# Side-chain edits in a minibinder against a Streptomyces anti-sigma factor antagonist

The starting design is a 93-residue minibinder that lays two helices against an anti-sigma factor antagonist from Streptomyces. All structures and binding effects described here come from computation, and none is an experimental measurement.

Target sequence: MSLPRLNIYRHDVRSRALITLAGDIDPATAPQVRAVLAECLDDGISTIDIDLTTLGSCDITGLRVFLEAAKRATTTHSSLRLHHPSAQTERLLLRTGSSPLLFAAPRDRVPPPPPHDLRERSRATSPYGL

Starting design: LGKKKEEETKRRLEKEDEDYKRKRKELKKLQKKLQKYAKKAKSGDDTTNVKLPPKKIRKEFRKVVKEFAELFFRFDENYEEDLREFDDDDDDD

Co-folded model of the target and the binder:
Amino acid sequence: MSLPRLNIYRHDVRSRALITLAGDIDPATAPQVRAVLAECLDDGISTIDIDLTTLGSCDITGLRVFLEAAKRATTTHSSLRLHHPSAQTERLLLRTGSSPLLFAAPRDRVPPPPPHDLRERSRATSPYGL
Amino acid sequence: LGKKKEEETKRRLEKEDEDYKRKRKELKKLQKKLQKYAKKAKSGDDTTNVKLPPKKIRKEFRKVVKEFAELFFRFDENYEEDLREFDDDDDDD
Repeated sequence: MSLPRLNIYRHDVRSRALITLAGDIDPATAPQVRAVLAECLDDGISTIDIDLTTLGSCDITGLRVFLEAAKRATTTHSSLRLHHPSAQTERLLLRTGSSPLLFAAPRDRVPPPPPHDLRERSRATSPYGL
Repeated sequence: LGKKKEEETKRRLEKEDEDYKRKRKELKKLQKKLQKYAKKAKSGDDTTNVKLPPKKIRKEFRKVVKEFAELFFRFDENYEEDLREFDDDDDDD
């Protein structure tokens, strides 16, 4: 039995799925990726996160698979997000205007506390009305 | 001052980020091992058949992928809880 060129792992929590791609996306493996992503949407997954950490190569064939799945996801009010692309994959996304698929880590966007708490703490004390 | 709370949050996020990055590096190393075995099987002492990586390494890869997924969802879940806490502040009974 030959070594598969791509292994796909799916882990779900509630309505969210993490897809890990290990290997390469090419015309021979692209149908497998397309099928897994379609199944996520058919299962009612509302957020598909794809981890690219172990993806070896991704060319326009792989990008097309992701774009097609992302477009289908928007028609069902779902989202598709890419994580940890290689430098080459990230450059491809930028050149093709596809960088909106990249997920910005929450660390980059710390949810700020509303600044109104600072205003309210000084309101109760006036210099002459304590 | 709010600086002490910010510093504690920063340290927690740094620890979680280190665990997450470490698990990602572990995945990369295991994938490279699997690919090395595939290349050796094609060009090594074995004939024309591609030799599967040892069962133990394939099993370990699946285990690490599951562990990474658990870290991934734990990190994302904490972010959602923080957002929900802000929304609760605008309503009183």

Binder helix 1 runs past target His84, Thr53, Thr54 and Ala22 toward Leu3, with Tyr20 and Arg24 supplying hydrogen bonds. Helix 2 crosses the target's strands, resting Phe61, Val65, Phe68, Ala69, Phe72 and Phe73 on a surface that includes target Tyr9, His11 and Leu18. Binder Asp76 forms a salt bridge with target Arg16.

Every edit is in the binder. Each candidate is built on, and compared with, the reference, meaning the best design up to that point.

## Helix 1 along the Thr53 and His84 edge

The binder bearing p.Arg24Gln, p.Leu34Met and p.Phe75Tyr is predicted to engage the target about as tightly as the reference. Gln24 keeps the hydrogen bond to target Thr53 and adds one to His84, suggesting that a neutral polar group can serve here. Met34 gives up a marginal contact with target Leu3, and position 75 moves from target Pro106 to Arg107. The starting design remains the reference.

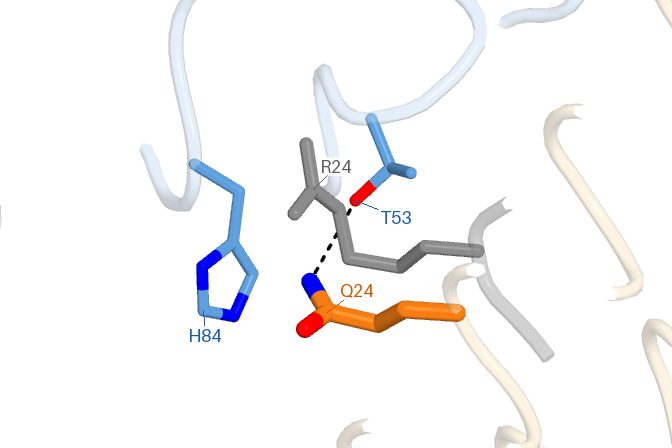
The p.Arg24Gln edit beside target Thr53 and His84, with the old side chain gray, the new one orange and target residues blue. The close-ups each come from a single predicted structure, whose polar contacts are dashed; only those that persist from model to model count as bonds in the text.

In the p.Tyr20Asn, p.Gln31Tyr and p.Ala69Leu variant, predicted recognition of the target is far poorer. No reliable binding arrangement emerges, so only the old contacts offer clues. Asn20 may be too short to reach target His84 as tyrosine does, while Leu69 could crowd target His11 and Tyr31 could disturb packing on target Ala22 and Thr54. The edits are discarded.

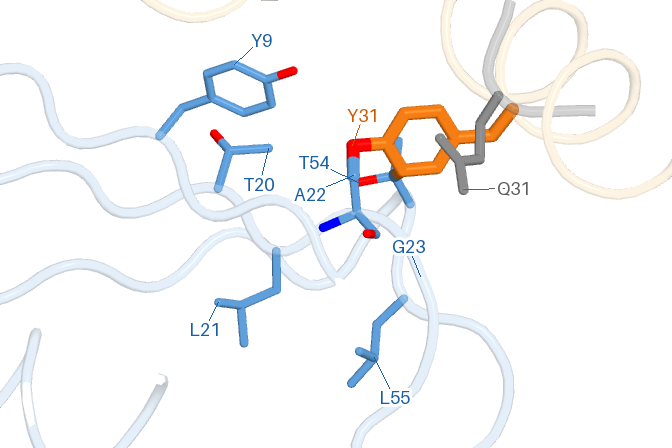
The p.Gln31Tyr edit with target Tyr9, Ala22, Gly23, Thr54 and their neighbors.

## The strand surface and its rim

Edits p.Gln31Phe, p.Lys42Glu and p.Phe72His: a better binder, by prediction. Phe31 covers target Ala22 and Thr54 as glutamine did, but with a nonpolar ring suited to their methyl groups. His72 still rests on target Leu18 and Asp49, loses His83, and gains a hydrogen bond to Asp49 that phenylalanine cannot make. Glu42 has no stable contact.

The binder shifts, bringing Leu27, Leu34 and Val65 against target Thr54, Leu3 and Thr20, respectively, while Phe68 leaves target Leu18. Both new rings are plausible contributors, though neither is tested alone. This candidate becomes the reference.

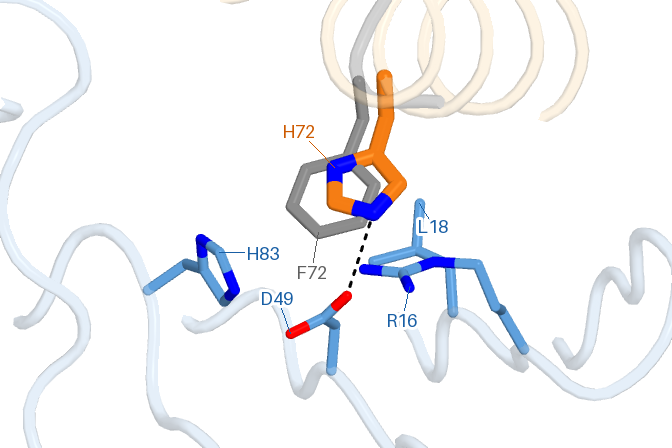
The p.Phe72His edit with target Arg16, Leu18, Asp49 and His83.

The binder bearing p.Asp17Phe, p.Asp90Ala and p.Asp93Asn is expected to hold the target about as tightly as the reference. Phe17 reaches the target's last residue, Leu130, whereas positions 90 and 93 stay unengaged. As the binder moves, Arg24 gains a hydrogen bond to target His84, and Leu52 replaces Leu34 against target Leu3. These exchanges bring no evident advantage and are not kept.

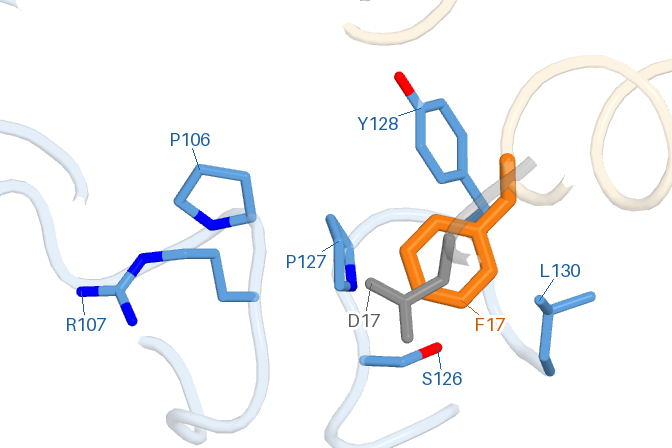
The p.Asp17Phe edit with target Pro106, Arg107, Tyr128 and Leu130 among the residues drawn.

In the p.Tyr20Arg, p.Ala69Val and p.Asp87Glu variant, computed recognition is much poorer, and the edits are rejected. The binder again has no dependable placement. Asp87 has no lasting contact in the reference, which directs suspicion toward positions 20 and 69, both also altered in the earlier such case. Tyr20 may need its ring against target His84, or the space by target His11 may admit little more than alanine; the two explanations cannot be separated.

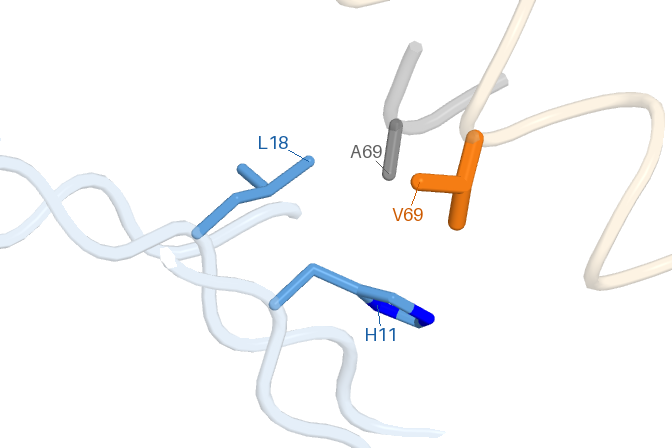
The p.Ala69Val edit near target His11 and Leu18, with the variant superposed on the earlier design's pose.

## The middle of helix 1 and the periphery

Edits p.Leu27Met, p.Pro54Leu and p.Phe86Tyr: a predicted gain in binding. Leu27 lay against target Thr54, whereas the unbranched, flexible Met27 reaches Thr20 and Thr53. Leu54 only grazes target Met1, and Tyr86 is unengaged. In the adjusted complex, Phe31 extends onto target Gly23 and Phe68 recovers target Leu18. A closer fit around the methionine is a reasonable inference, although removing a proline from helix 2 could also matter. All three edits pass into the new reference.

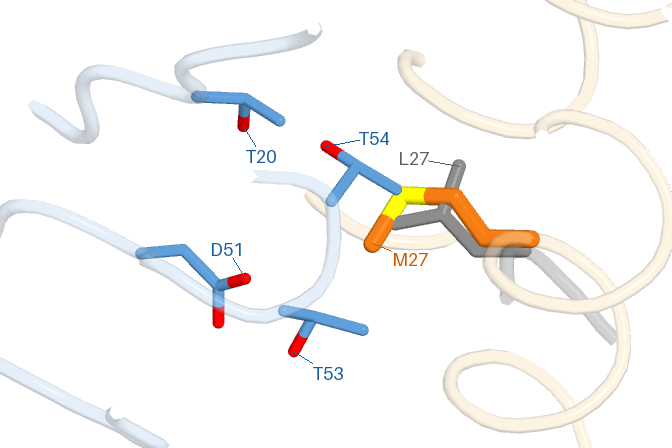
The p.Leu27Met edit with target Thr20, Asp51, Thr53 and Thr54.

The binder bearing p.Lys3Glu, p.Asp17Phe and p.Asp93Asn is modelled as engaging the target about as tightly as the reference. None of these positions holds a stable contact before or after, so Phe17's earlier reach to target Leu130 does not recur. Binder Asp82 meets target Pro112 while Phe68 leaves target Asp51. The reference is unchanged.

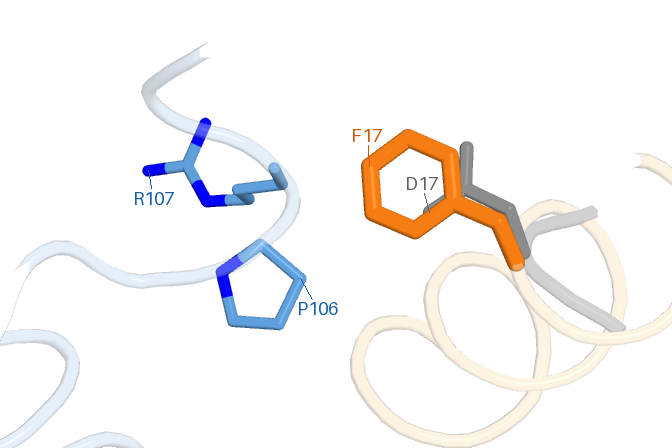
The p.Asp17Phe edit near target Pro106 and Arg107, with the old binder superposed on the new pose.

In the p.Glu16Leu, p.Val50Asn and p.Tyr79Leu variant, predicted recognition is intact. Positions 16 and 50 remain out of contact, and Leu79 forfeits only tyrosine's faint touch on target Pro106. Despite some movement of the binder, these sites appear to contribute little. The edits are not retained.

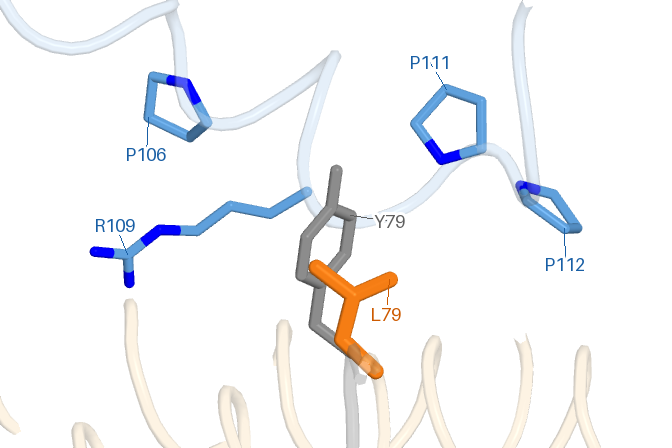
The p.Tyr79Leu edit with target Pro106, Arg109, Pro111 and Pro112.

## The Arg16 end of the strands

Edits p.Glu14Leu, p.Phe73Arg and p.Glu77Asp: a worse binder, as computed. Phe73 spreads across target His11, Asp12, Val13, Arg16, Ala17 and Leu18, but Arg73 retains only Val13. The binder shifts and His72 loses its hydrogen bond to target Asp49. Asp77 turns a weak contact with target Arg16 into a salt bridge, and Leu14 is unengaged. The new ion pair apparently cannot make up for the lost aromatic packing, and the reference stands.

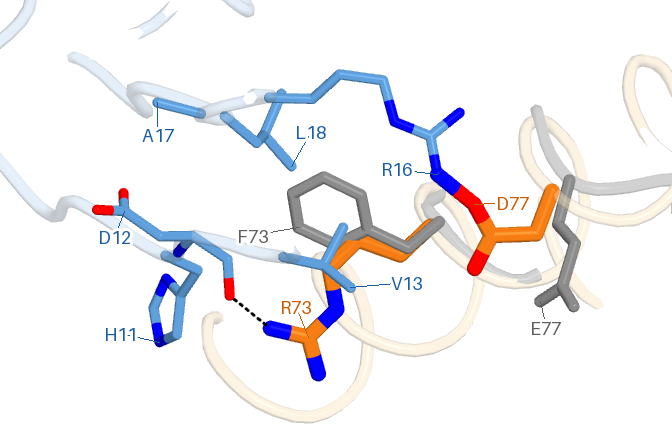
The p.Phe73Arg and p.Glu77Asp edits with target His11, Asp12, Val13, Arg16, Ala17 and Leu18.

## The binder's ends and the Leu3 to Thr54 patch

The binder bearing p.Lys3Glu, p.Asp17Phe and p.Leu83Glu is predicted to bind about as tightly as the reference, which is retained. Neither old nor new side chains make lasting contacts, so their changes in charge presumably have little to act on. Binder Phe68 again slips off target Asp51 without evident cost.

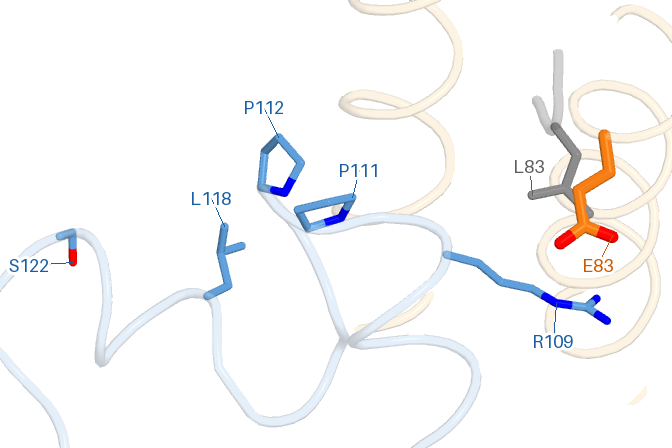
The p.Leu83Glu edit with target Arg109, Pro111, Pro112, Leu118 and Ser122.

In the p.Phe31His, p.Leu34Tyr and p.Glu80Trp variant, modelled recognition is preserved. His31 stays on target Ala22 and Thr54, trading the Gly23 contact for a hydrogen bond to the Thr54 backbone. Tyr34 only brushes target Leu3, Pro4 and Asn7, and Leu3 gains binder Leu54 as a partner while losing Ala38. Trp80 abolishes a salt bridge with target Arg16, suggesting that this bridge is dispensable. No edit is carried forward.

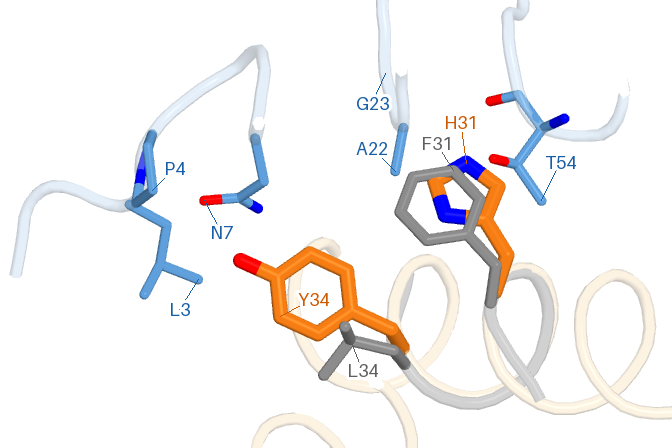
The p.Phe31His and p.Leu34Tyr edits with target Leu3, Pro4, Asn7, Ala22, Gly23 and Thr54.

Edits p.Leu13Trp, p.Gln35Ile and p.Phe61Ser: a far worse binder, by prediction. Phe61 spans target Tyr9, Ala22 and Thr54, and the small, polar serine holds none of them. Binder Phe31 moves off target Gly23 and onto Tyr9. Position 13 exchanges target Arg109 for Pro112, Ile35 loses a slight touch on target Leu3, and binder Tyr86 meets target Pro113 and Pro114. The gap left at position 61 is the likeliest cause, and the candidate is dropped.

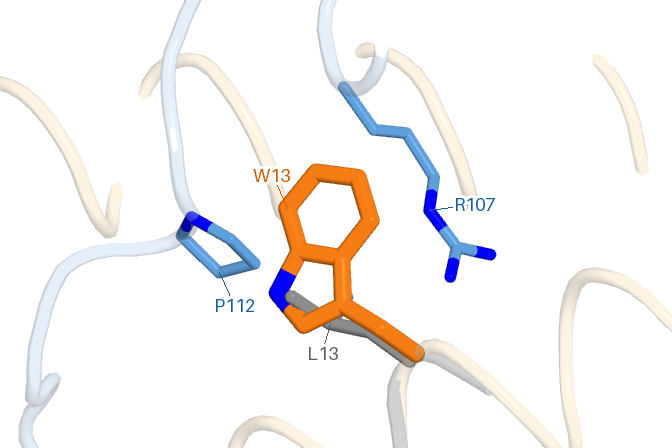
The p.Leu13Trp edit near target Arg107 and Pro112, with the old binder superposed on the new pose.

The binder bearing p.Phe31Trp, p.Phe68Tyr and p.Tyr79Glu is expected to engage the target about as tightly as the reference. Trp31 keeps phenylalanine's partners, reaches target Leu3 and hydrogen-bonds to the target Thr54 backbone. Tyr68 preserves its packing and adds a hydrogen bond to target Asp51, while Glu79 is unengaged. Possibly offsetting these gains, binder Arg24 loses its hydrogen bond to target Thr53, and Glu80 its bridge to target Arg16. The reference stays.

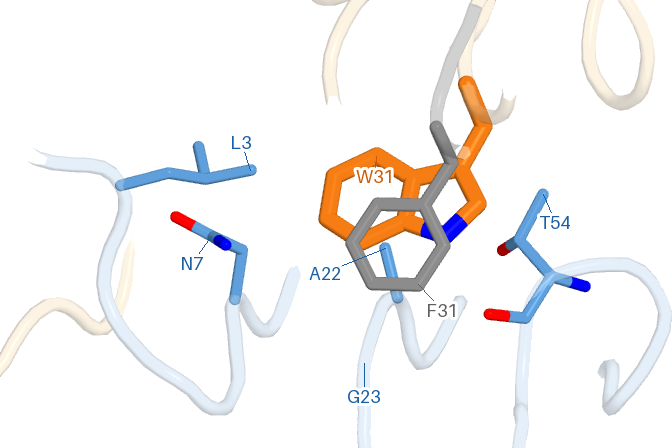
The p.Phe31Trp edit with target Leu3, Asn7, Ala22, Gly23 and Thr54.

## Helix 2 across Tyr9, Thr20 and Asp51

In the p.Arg58Lys, p.Val65Tyr and p.Tyr79Trp variant, predicted recognition is poorer. Val65 sits on target Tyr9 and Thr20; Tyr65 also covers Arg10, His11 and Leu18 and forms backbone hydrogen bonds. However, binder Phe61 loses target Ala22 and Phe73 loses target Asp12, so the larger ring may gain its contacts at its neighbors' expense. Lys58, like arginine, merely skims the target's N-terminus, and Trp79 is unengaged. The edits are set aside.

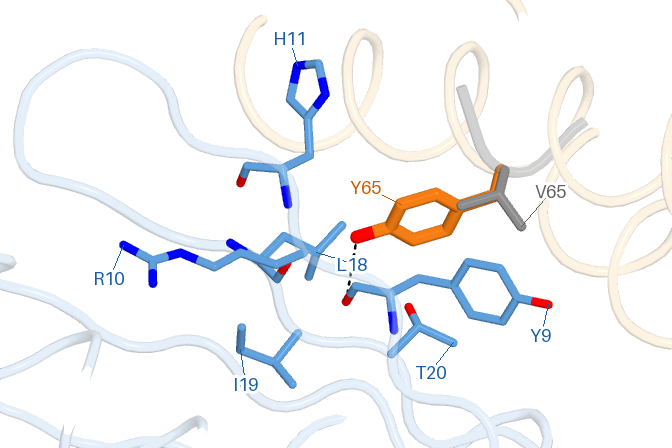
The p.Val65Tyr edit with target Tyr9, His11, Leu18, Thr20 and their neighbors, with the old binder superposed on the new pose.

Edits p.Gln35Leu, p.Arg58Phe and p.Leu83Gly: essentially no change in computed binding. Leu35 firms up a faint contact with target Leu3, Phe58 settles on target Asn7, and binder Leu13 picks up target Val110. Gly83, like leucine, has no partner. Extra nonpolar contact at these margins seems to earn little, and the reference is kept.

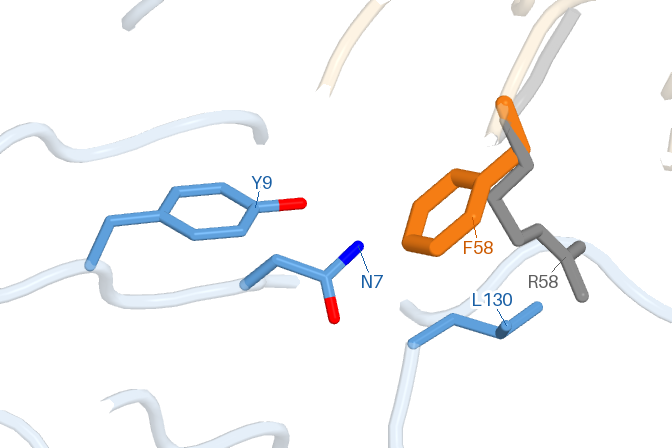
The p.Arg58Phe edit with target Asn7, Tyr9 and Leu130, with the old binder superposed on the new pose.

The binder bearing p.Arg24Glu, p.Val65Ser and p.Phe68Lys is predicted to engage the target far less tightly than the reference. Glu24 still touches target Thr53 but loses that hydrogen bond and the His84 contact. Ser65 scarcely reaches target Tyr9 and Thr20. Lys68 gains a salt bridge with target Asp51 and a hydrogen bond to Thr53, but abandons Leu18. Although binder Phe61 and Ala69 move onto target Thr20 and Leu18, the polar replacements probably leave the central surface poorly covered. The candidate is rejected.

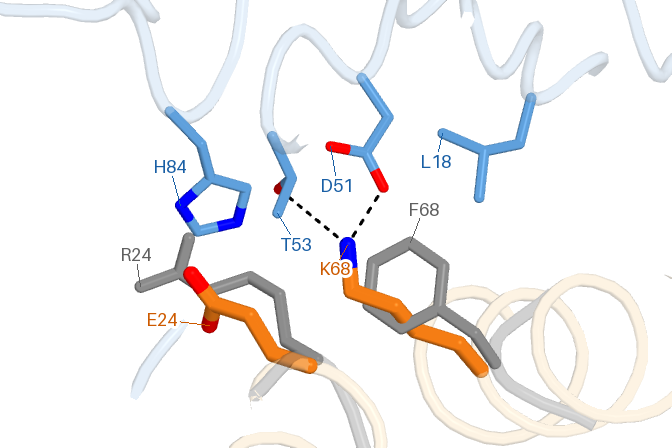
The p.Arg24Glu and p.Phe68Lys edits with target Leu18, Asp51, Thr53 and His84.

## Charged residues near Arg16

In the p.Thr48Pro, p.Arg58Met and p.Asp76Thr variant, recognition is expected to remain intact. Asp76 pairs with target Arg16 but also lies near the like-charged Asp49. Thr76 hydrogen-bonds to Arg16 and rests on target Phe103, so relief of repulsion may balance the lost ion pair. Binder Glu80 also loses its bridge, Met58 meets target Leu3, and Pro48 is unengaged. The reference does not change.

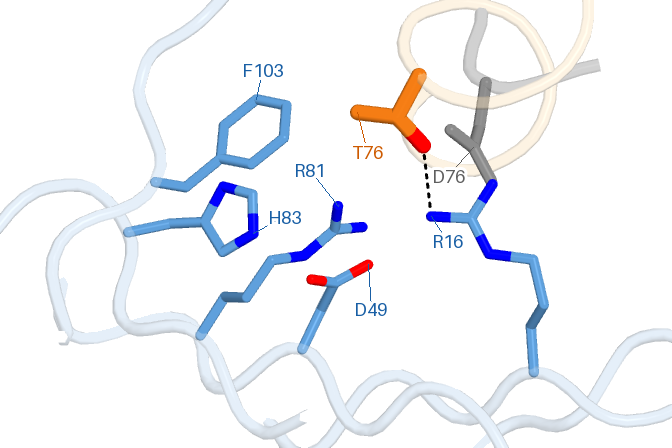
The p.Asp76Thr edit with target Arg16, Asp49, Arg81, His83 and Phe103.

Edits p.Asp17Asn, p.Glu80Asp and p.Glu85Asp: no appreciable change in predicted binding. The shorter Asp80 only just reaches target Arg16 and loses the salt bridge, again without apparent penalty. Positions 17 and 85 remain without partners. These edits are not adopted.

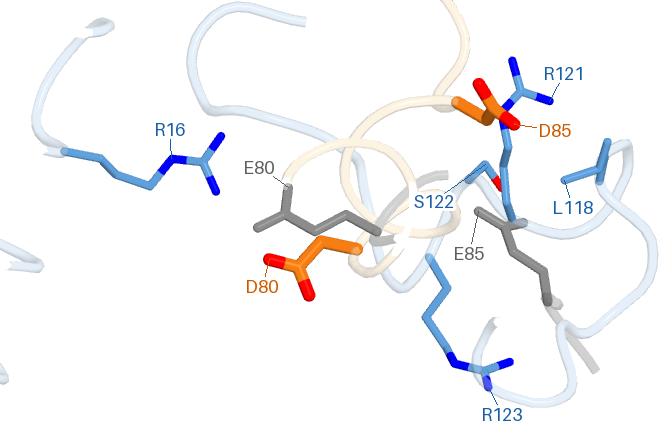
The p.Glu80Asp and p.Glu85Asp edits with target Arg16, Leu118, Arg121, Ser122 and Arg123.

The binder bearing p.Leu13Arg, p.Tyr79Trp and p.Glu80Lys is modelled as binding about as tightly as the reference. Arg13 leaves target Arg109 and Lys80 leaves target Arg16, as expected for like charges. Trp79 finds target Val13, while binder Glu77 and Asp82 form a backbone hydrogen bond and a salt bridge, respectively, with target Arg14. This rim appears to accept alternative pairings, and the reference is retained.

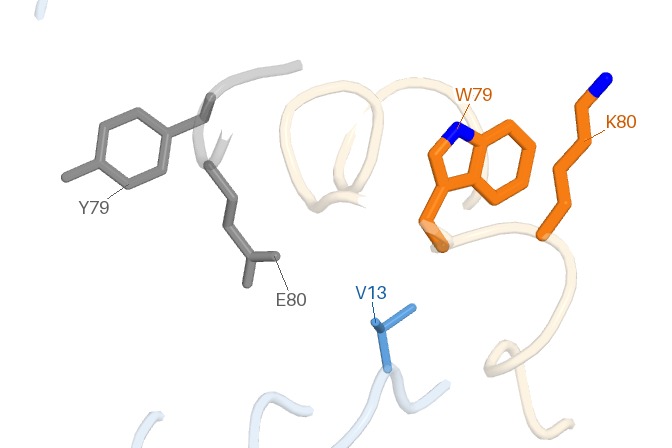
The p.Tyr79Trp and p.Glu80Lys edits near target Val13, with the old binder superposed on the new pose.

## The complete interface

The best design overall carries p.Leu27Met, p.Gln31Phe, p.Lys42Glu, p.Pro54Leu, p.Phe72His and p.Phe86Tyr. It is predicted to bind far better than the starting design, with a confidently modelled interface.

Final design: LGKKKEEETKRRLEKEDEDYKRKRKEMKKLFKKLQKYAKKAESGDDTTNVKLPLKKIRKEFRKVVKEFAELHFRFDENYEEDLREYDDDDDDD

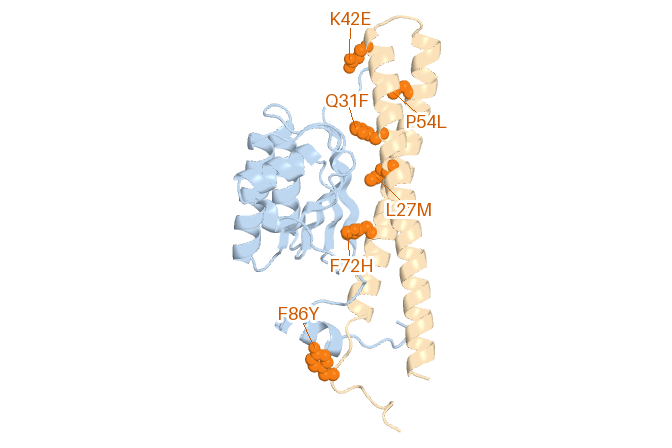
The final complex, with the target pale blue, the binder pale orange and side chains that differ from the start as orange spheres.

Because edits come in groups, the preferences of single positions are inferences. On helix 2, the predictions favor aromatic rings at position 61 over target Tyr9, Ala22 and Thr54, at 68 over target Leu18 and Asp51, and at 73 over the patch from target His11 to Leu18. Between them belong compact nonpolar residues, Val65 and Ala69. Histidine at 72 combines packing with a hydrogen bond to target Asp49.

On helix 1, they favor Tyr20 against target His84, a hydrogen-bond donor such as arginine or glutamine at 24 near target Thr53, and methionine at 27 against target Thr20 and Thr53. Position 31 suits a ring over target Ala22 and Thr54, with phenylalanine, histidine and tryptophan all accommodated.

The predictions argue against exchanging the central aromatic residues for small or charged ones, even where a salt bridge results, and against enlarging positions 65 or 69 or replacing Tyr20. Extra contacts with the target's termini and rearranged ion pairs around target Arg16 bring little expected benefit. What they favor most consistently is close, largely nonpolar coverage of the target's strands, bordered by hydrogen bonds.